The target is an SCP domain-containing protein from Agaricomycetes: MKFQGILFYAFALASVAMAAPTQEQEQEVFAAASPNDYLGPHNTFRAKHGAKPLTWSNSLAASAQAWANRCQFKHSGTRGVGENLAAGTGSFTPADGIKSWTNEAPQYNPRNPVPSHFTQVVWKSTIQVGCAVASCNGIFDPKFGKANYYVCQYSPPGNVIGQFPANVQP

The starting design is an 81-residue minibinder: MSILFYILKAKKKDSEEEEVYEVLYDKETKILYVINEETQYAIALSDGYKNYKSIKDYLKDAAKSVLGEDYEILSFEEEEQ

The binder lays its fourth strand along the target, pairing backbone to backbone at target A87 and T89. Side chains from this strand and the third rest against target aromatics, including F73, F92, F140 and F144. Farther along, a binder loop reaches target N112, V114 and P115, and the binder's helix meets target N103, E104 and Q107. All structures here are modeled, so read every effect on binding as a prediction rather than a measurement.

Each mutant changes one binder residue in the best design so far, called the incumbent, and is compared with it.

The first mutation, Y41V, is predicted to destabilize binding. On the fourth strand, the tyrosine lies against target F92. The smaller valine may cover that ring less well, but the mutant has no reliable bound model in which to check. The starting design remains the incumbent.

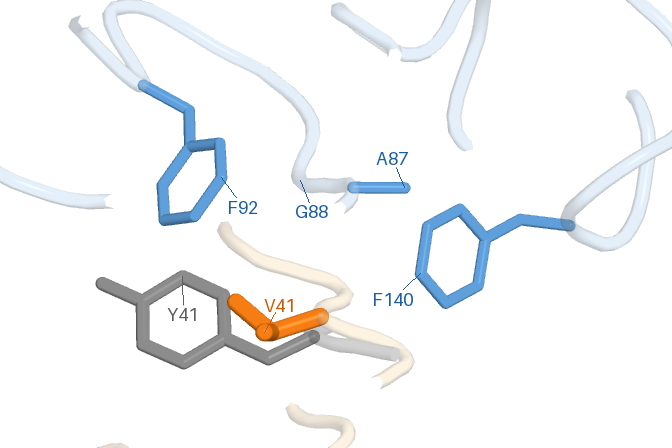
Y41V, with the old side chain in gray, the new one in orange, and target A87, G88, F92 and F140 in blue. In every panel, a dashed line is a polar contact in that particular model; some don't hold up in repeat predictions, and the text doesn't count them.

The computed consequence of A44E is stronger binding. This fourth-strand alanine offers only a hydrogen bond from its backbone to target H117. Glutamate keeps that bond and reaches target H75, packing against it and hydrogen bonding to it. A carboxylate is a good partner for histidine, which plausibly explains the gain, although the binder also shifts on the target. A44E is carried forward.

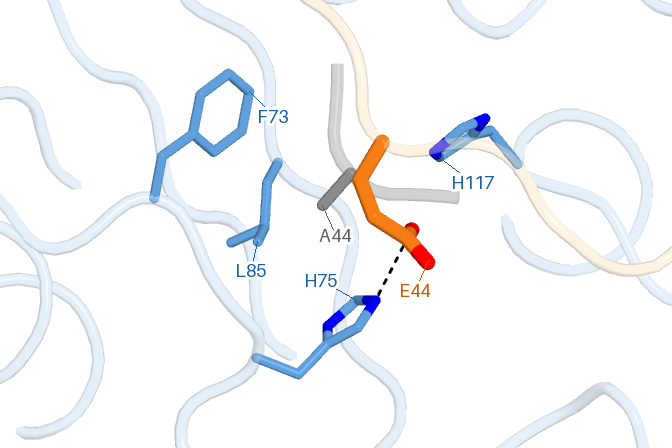
A44E with target F73, H75, L85 and H117.

Relative to the incumbent, I31M is expected to bind worse. The isoleucine, on the third strand, rests on target F73, whereas the methionine mutant cannot be placed with confidence. Both residues are hydrophobic, so the branched, less flexible shape of isoleucine may be what counts.

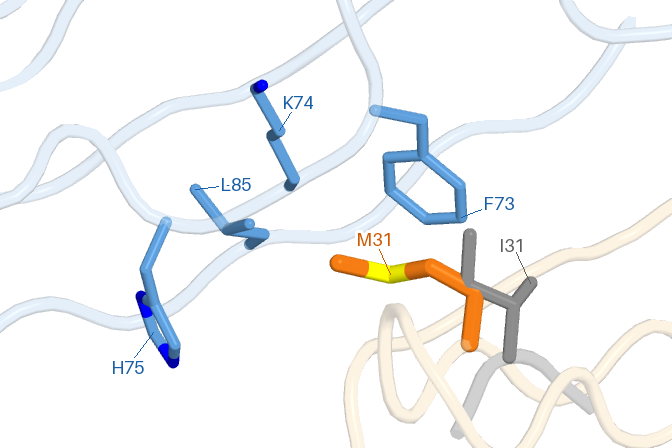
I31M beside target F73, K74, H75 and L85.

I43P is predicted to be a large setback. In the incumbent, this fourth-strand isoleucine fits against target S100, W101 and H117, and no dependable complex emerges with proline. Proline lacks an amide hydrogen and restricts the backbone, so it could distort the strand as well as give up packing.

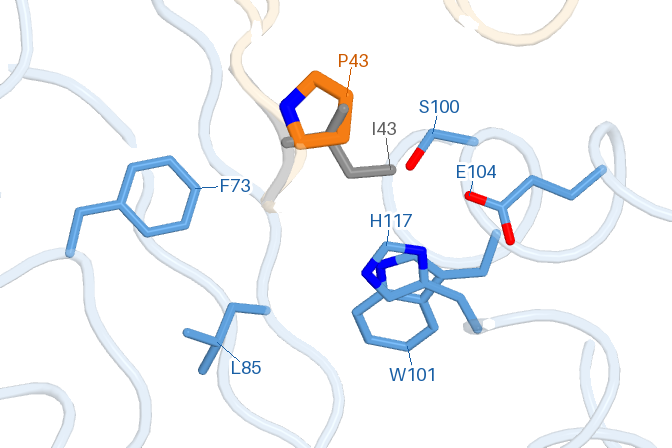
I43P laid onto the earlier design's pose, with target F73, L85, S100, W101, E104 and H117.

I43Q falls far short of the incumbent in predicted binding. Again the bound arrangement is uncertain. Glutamine is compatible with a strand, so backbone distortion is unlikely to explain both results. The simpler inference is that the patch around target W101 needs the hydrophobic bulk that isoleucine supplies.

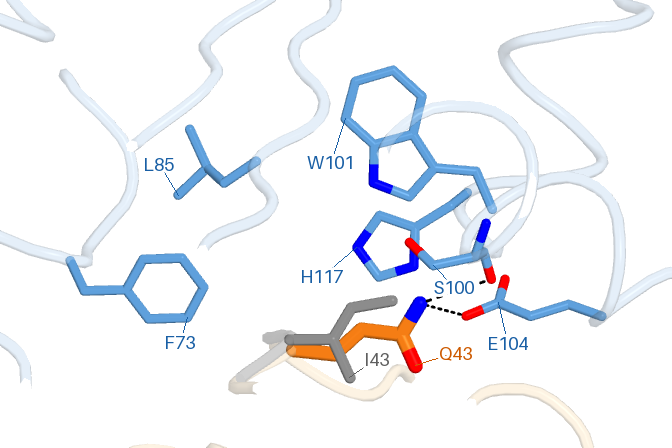
I43Q among target F73, L85, S100, W101, E104 and H117.

For S46N, the prediction is roughly neutral for binding. Either residue in this binder loop hydrogen bonds to the backbone of target P115, and asparagine also leans on that proline. Nearby, binder N51 trades packing against target N112 for target V114. The contacts seem more rearranged than improved, and the incumbent keeps serine.

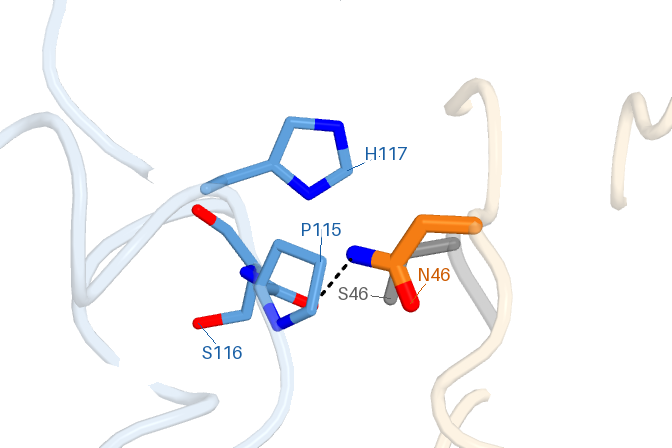
S46N near target P115, S116 and H117.

Y41V, now made in the design carrying A44E, strengthens predicted binding. Valine contacts target F92 just as tyrosine does, so the contacts alone do not explain the gain. Its branched shape favors strands, and the shifted pose that comes with A44E may suit a smaller residue. The lesson is that a mutation's effect can reverse with its background. Y41V joins A44E in the incumbent.

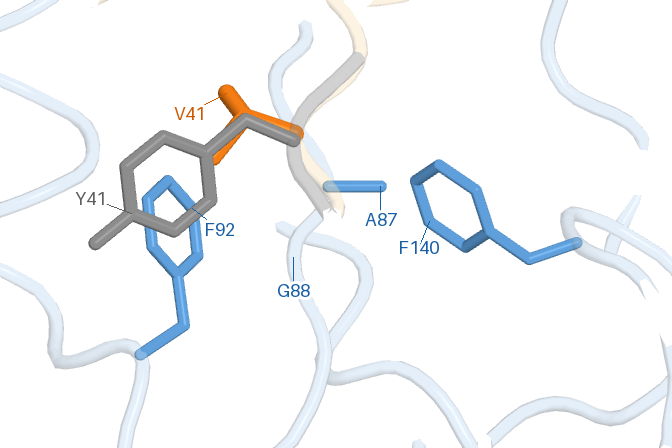
Y41V with target A87, G88, F92 and F140.

Compared with that incumbent, K50P is expected to bind better. Lysine and proline both only graze target N112, so no new interaction there accounts for the result. Proline may stiffen this binder loop in a shape suited to binding, lowering the cost of ordering it. K50P is kept.

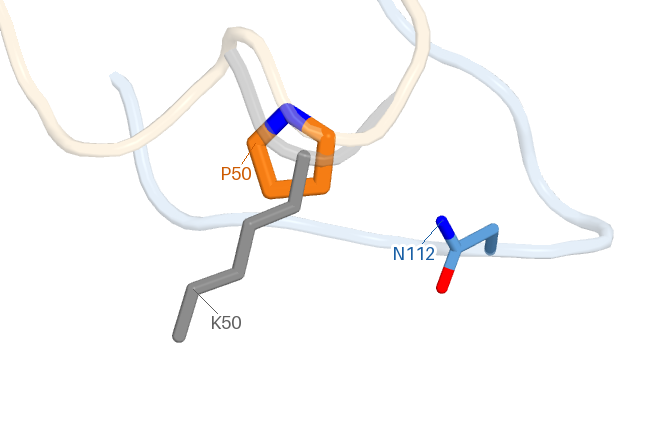
K50P next to target N112.

A62S is a predicted improvement. On the binder's helix, alanine makes only glancing contact with target Q107, while serine adds a hydroxyl and forms a hydrogen bond to it. Binder Y52 also gains a bond to that glutamine, as the backbone of binder D61 loses one. The glutamine amide can both donate and accept hydrogen bonds, and it appears better served by its new partners. A62S is carried forward.

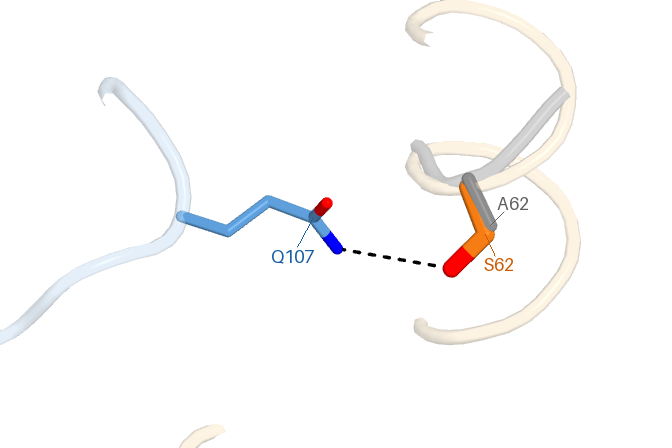
A62S beside target Q107.

Q40M underperforms the incumbent by a wide computed margin. This fourth-strand glutamine hydrogen bonds to target T89 through both backbone and side chain, and packs against target T89, F140 and F144. Methionine retains backbone bonding and the aromatic contacts but gives up the side-chain bond and packing with the threonine. The pose shifts, binder I35 leaves target F140, and binder Y52 and S65 lose their bonds to target Q107. The glutamine's polar tip may therefore help position the whole binder.

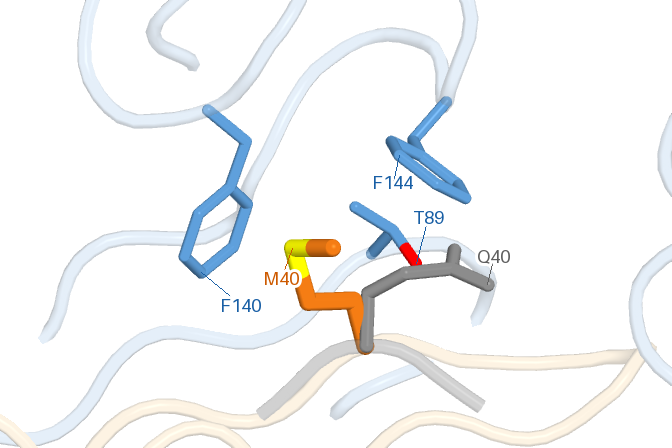
Q40M with target T89, F140 and F144.

Q40L is modeled as strongly destabilizing for binding. Leucine also reaches target F140 and F144 while bonding to target T89 only through its backbone, and the same contacts of binder I35, Y52 and S65 disappear. Despite the aromatic neighbors, a hydrophobic side chain seems unable to stand in for the amide.

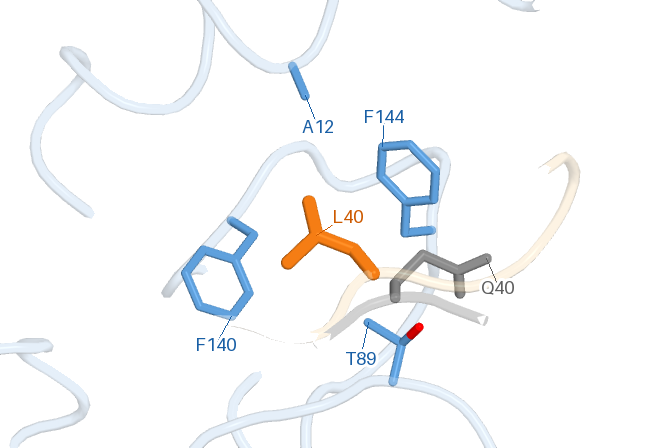
Q40L, with the old binder laid onto the new pose, and target A12, T89, F140 and F144.

The expected consequence of S65L is weaker binding. This serine on the binder's helix hydrogen bonds to target Q107 and to the backbone of target N103. Leucine loses both interactions, although its own backbone still bonds to target N103, and its packing moves from target E104 to Q107. Added bulk apparently does not repay the missing hydroxyl on this polar surface.

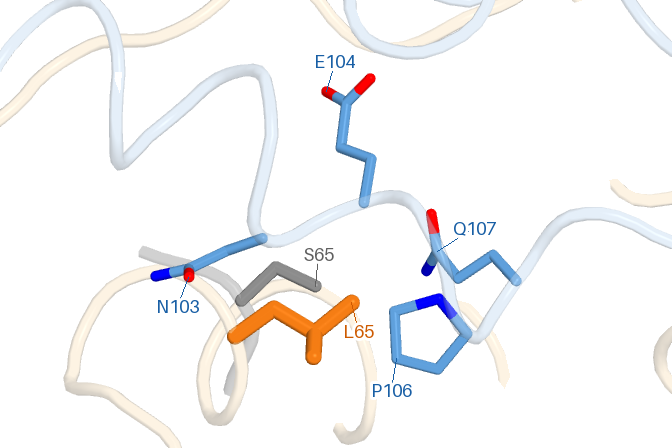
S65L facing target N103, E104, P106 and Q107.

Relative to the incumbent, V41R is predicted to bind about the same. Arginine, with its long aliphatic stem, maintains contact with target F92 and adds a hydrogen bond to the backbone of target T89. Elsewhere, binder N51 stops packing against target N109, and binder Y52 loses its bond to target Q107. The gain and losses may cancel, and valine stays.

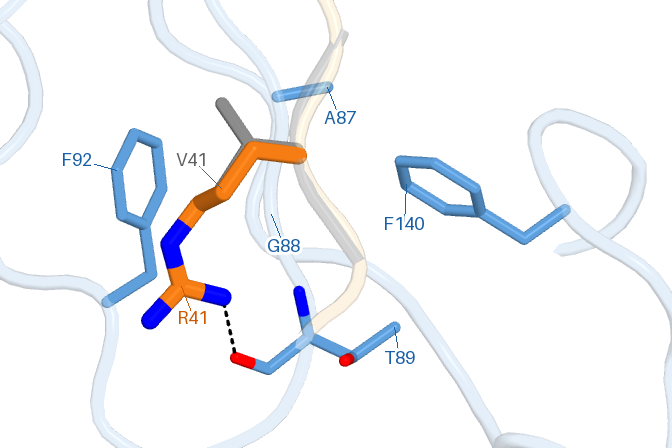
V41R with target A87, G88, T89, F92 and F140.

S65V comes out as a setback for predicted binding. Valine sits against target N103, E104 and Q107 and preserves the bond made by the binder's backbone, yet it lacks serine's side-chain hydrogen bonds. Since valine and leucine differ in size and both fare worse, the lost hydroxyl is the likeliest shared cause.

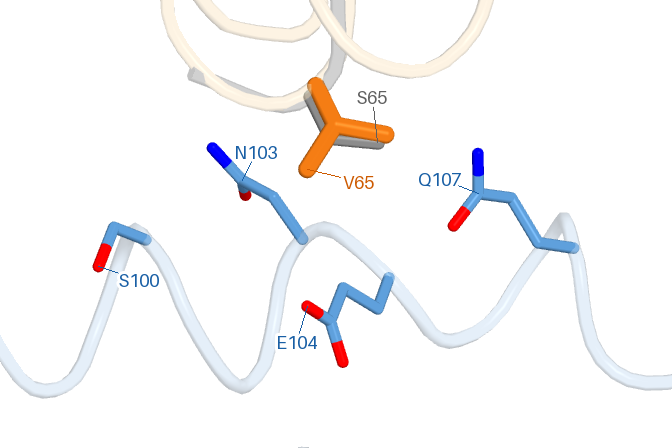
S65V facing target S100, N103, E104 and Q107.

A42S trails far behind the incumbent in computed binding. Like alanine, serine on the fourth strand pairs with the backbone of target A87 and lies against target F73 and F140. Binder I43 gains contact with target S100, while binder S46 loses its bond to the backbone of target P115. These modest changes do not clearly explain so large a drop. One possibility is that the hydroxyl must shed water between the aromatic rings without finding a new partner.

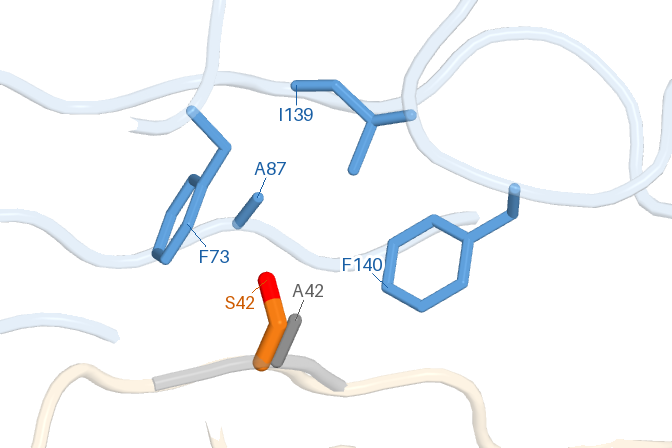
A42S among target F73, A87, I139 and F140.

N36Y is predicted to destabilize binding severely. The asparagine sits in a binder loop and only brushes target F144, and the tyrosine mutant yields no trustworthy pose. The contacts leave the cause open. Asparagine can adopt turn geometries that are difficult for most residues, so its role may be to shape the loop.

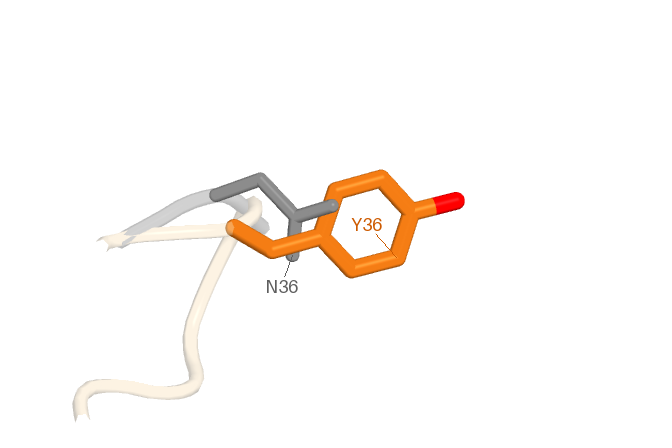
N36Y laid onto the earlier design's pose, with no target residue close enough to be drawn.

V41A leads to much weaker modeled binding. Where valine packs against target F92, alanine only skims that ring and target A87, G88 and F140. Binder N51 and Y52 lose the same contacts as in V41R, which is tolerated. That comparison points to the missing packing on target F92 as the main cost.

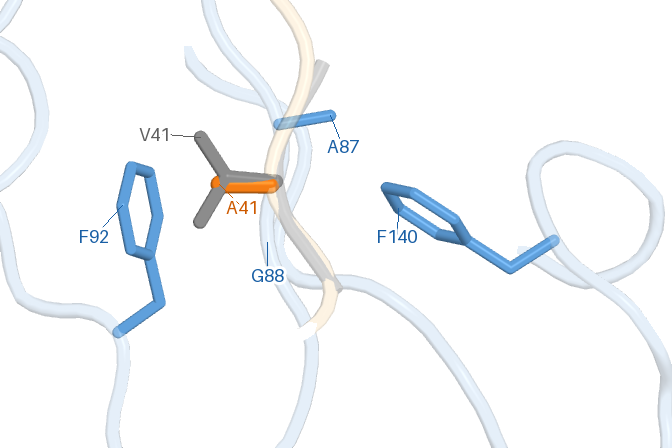
V41A, with the old binder laid onto the new pose, and target A87, G88, F92 and F140.

Against the incumbent, Q40A is expected to bind worse. Alanine keeps backbone bonding to target T89 and still touches target F140 and F144, but the side-chain bond is gone. Binder I35 again leaves target F140, and binder S65 loses its bond to target Q107. The penalty is smaller than with methionine or leucine, which suggests that losing the amide is costly and that ill-fitting bulk adds to the cost.

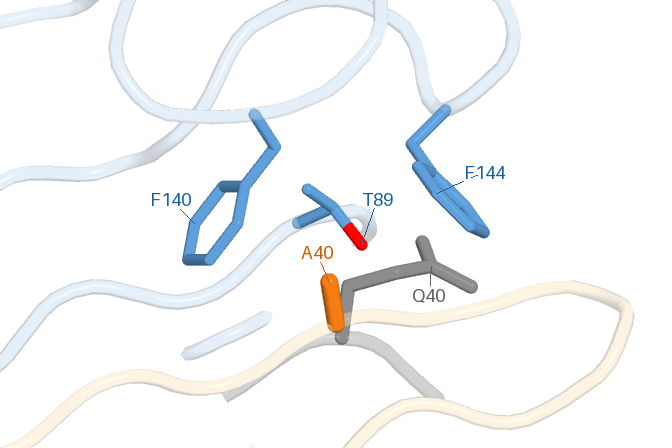
Q40A, with the old binder laid onto the new pose, and target T89, F140 and F144.

The best design of the series carries A44E, Y41V, K50P and A62S. It is predicted to bind far better than the starting design, and its interface is modeled with confidence.

Its sequence is: MSILFYILKAKKKDSEEEEVYEVLYDKETKILYVINEETQVAIELSDGYPNYKSIKDYLKDSAKSVLGEDYEILSFEEEEQ

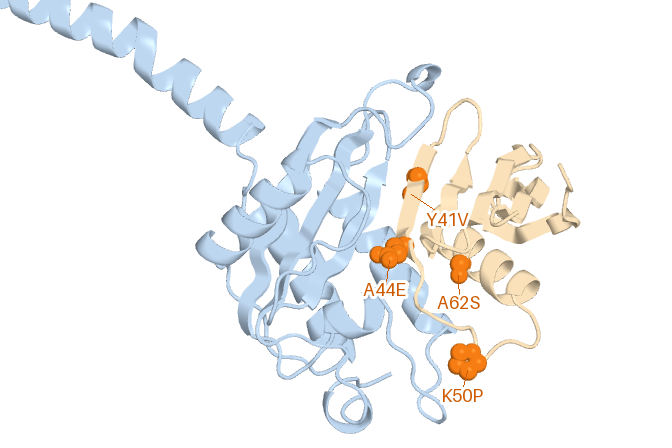
The whole final complex, with the target in pale blue, the binder in pale orange, and side chains that differ from the start as orange spheres.

For this target, the predictions favor a binder strand that pairs with the backbone of target A87 and T89 and presents closely matched side chains. Binder position 40 prefers glutamine, which can bond to target T89 while lying against target F140 and F144. Position 41 needs enough reach to pack against target F92, and with binder E44 present, valine and arginine serve about equally. Position 42 favors a small nonpolar alanine against target F73 and F140, position 43 a hydrophobic isoleucine by target H117, and position 44 a glutamate that reaches target H75. From the neighboring strand, binder I31 covers target F73, while binder Y33 and I35, neither varied here, contact target F140.

Beyond the strands, the predictions favor proline at binder position 50, which rests on target V114 in the final model, next to the bonds from binder N51 to target N109 and N112. Binder position 46 accepts serine or asparagine as a partner for the backbone of target P115. On the binder's helix, serines at 62 and 65 suit the polar surface around target N103 and Q107.

The binder changes to avoid, by these predictions, are nonpolar replacements at 40 or 65, alanine at 41, serine at 42, proline or glutamine at 43, methionine at 31 and tyrosine at 36.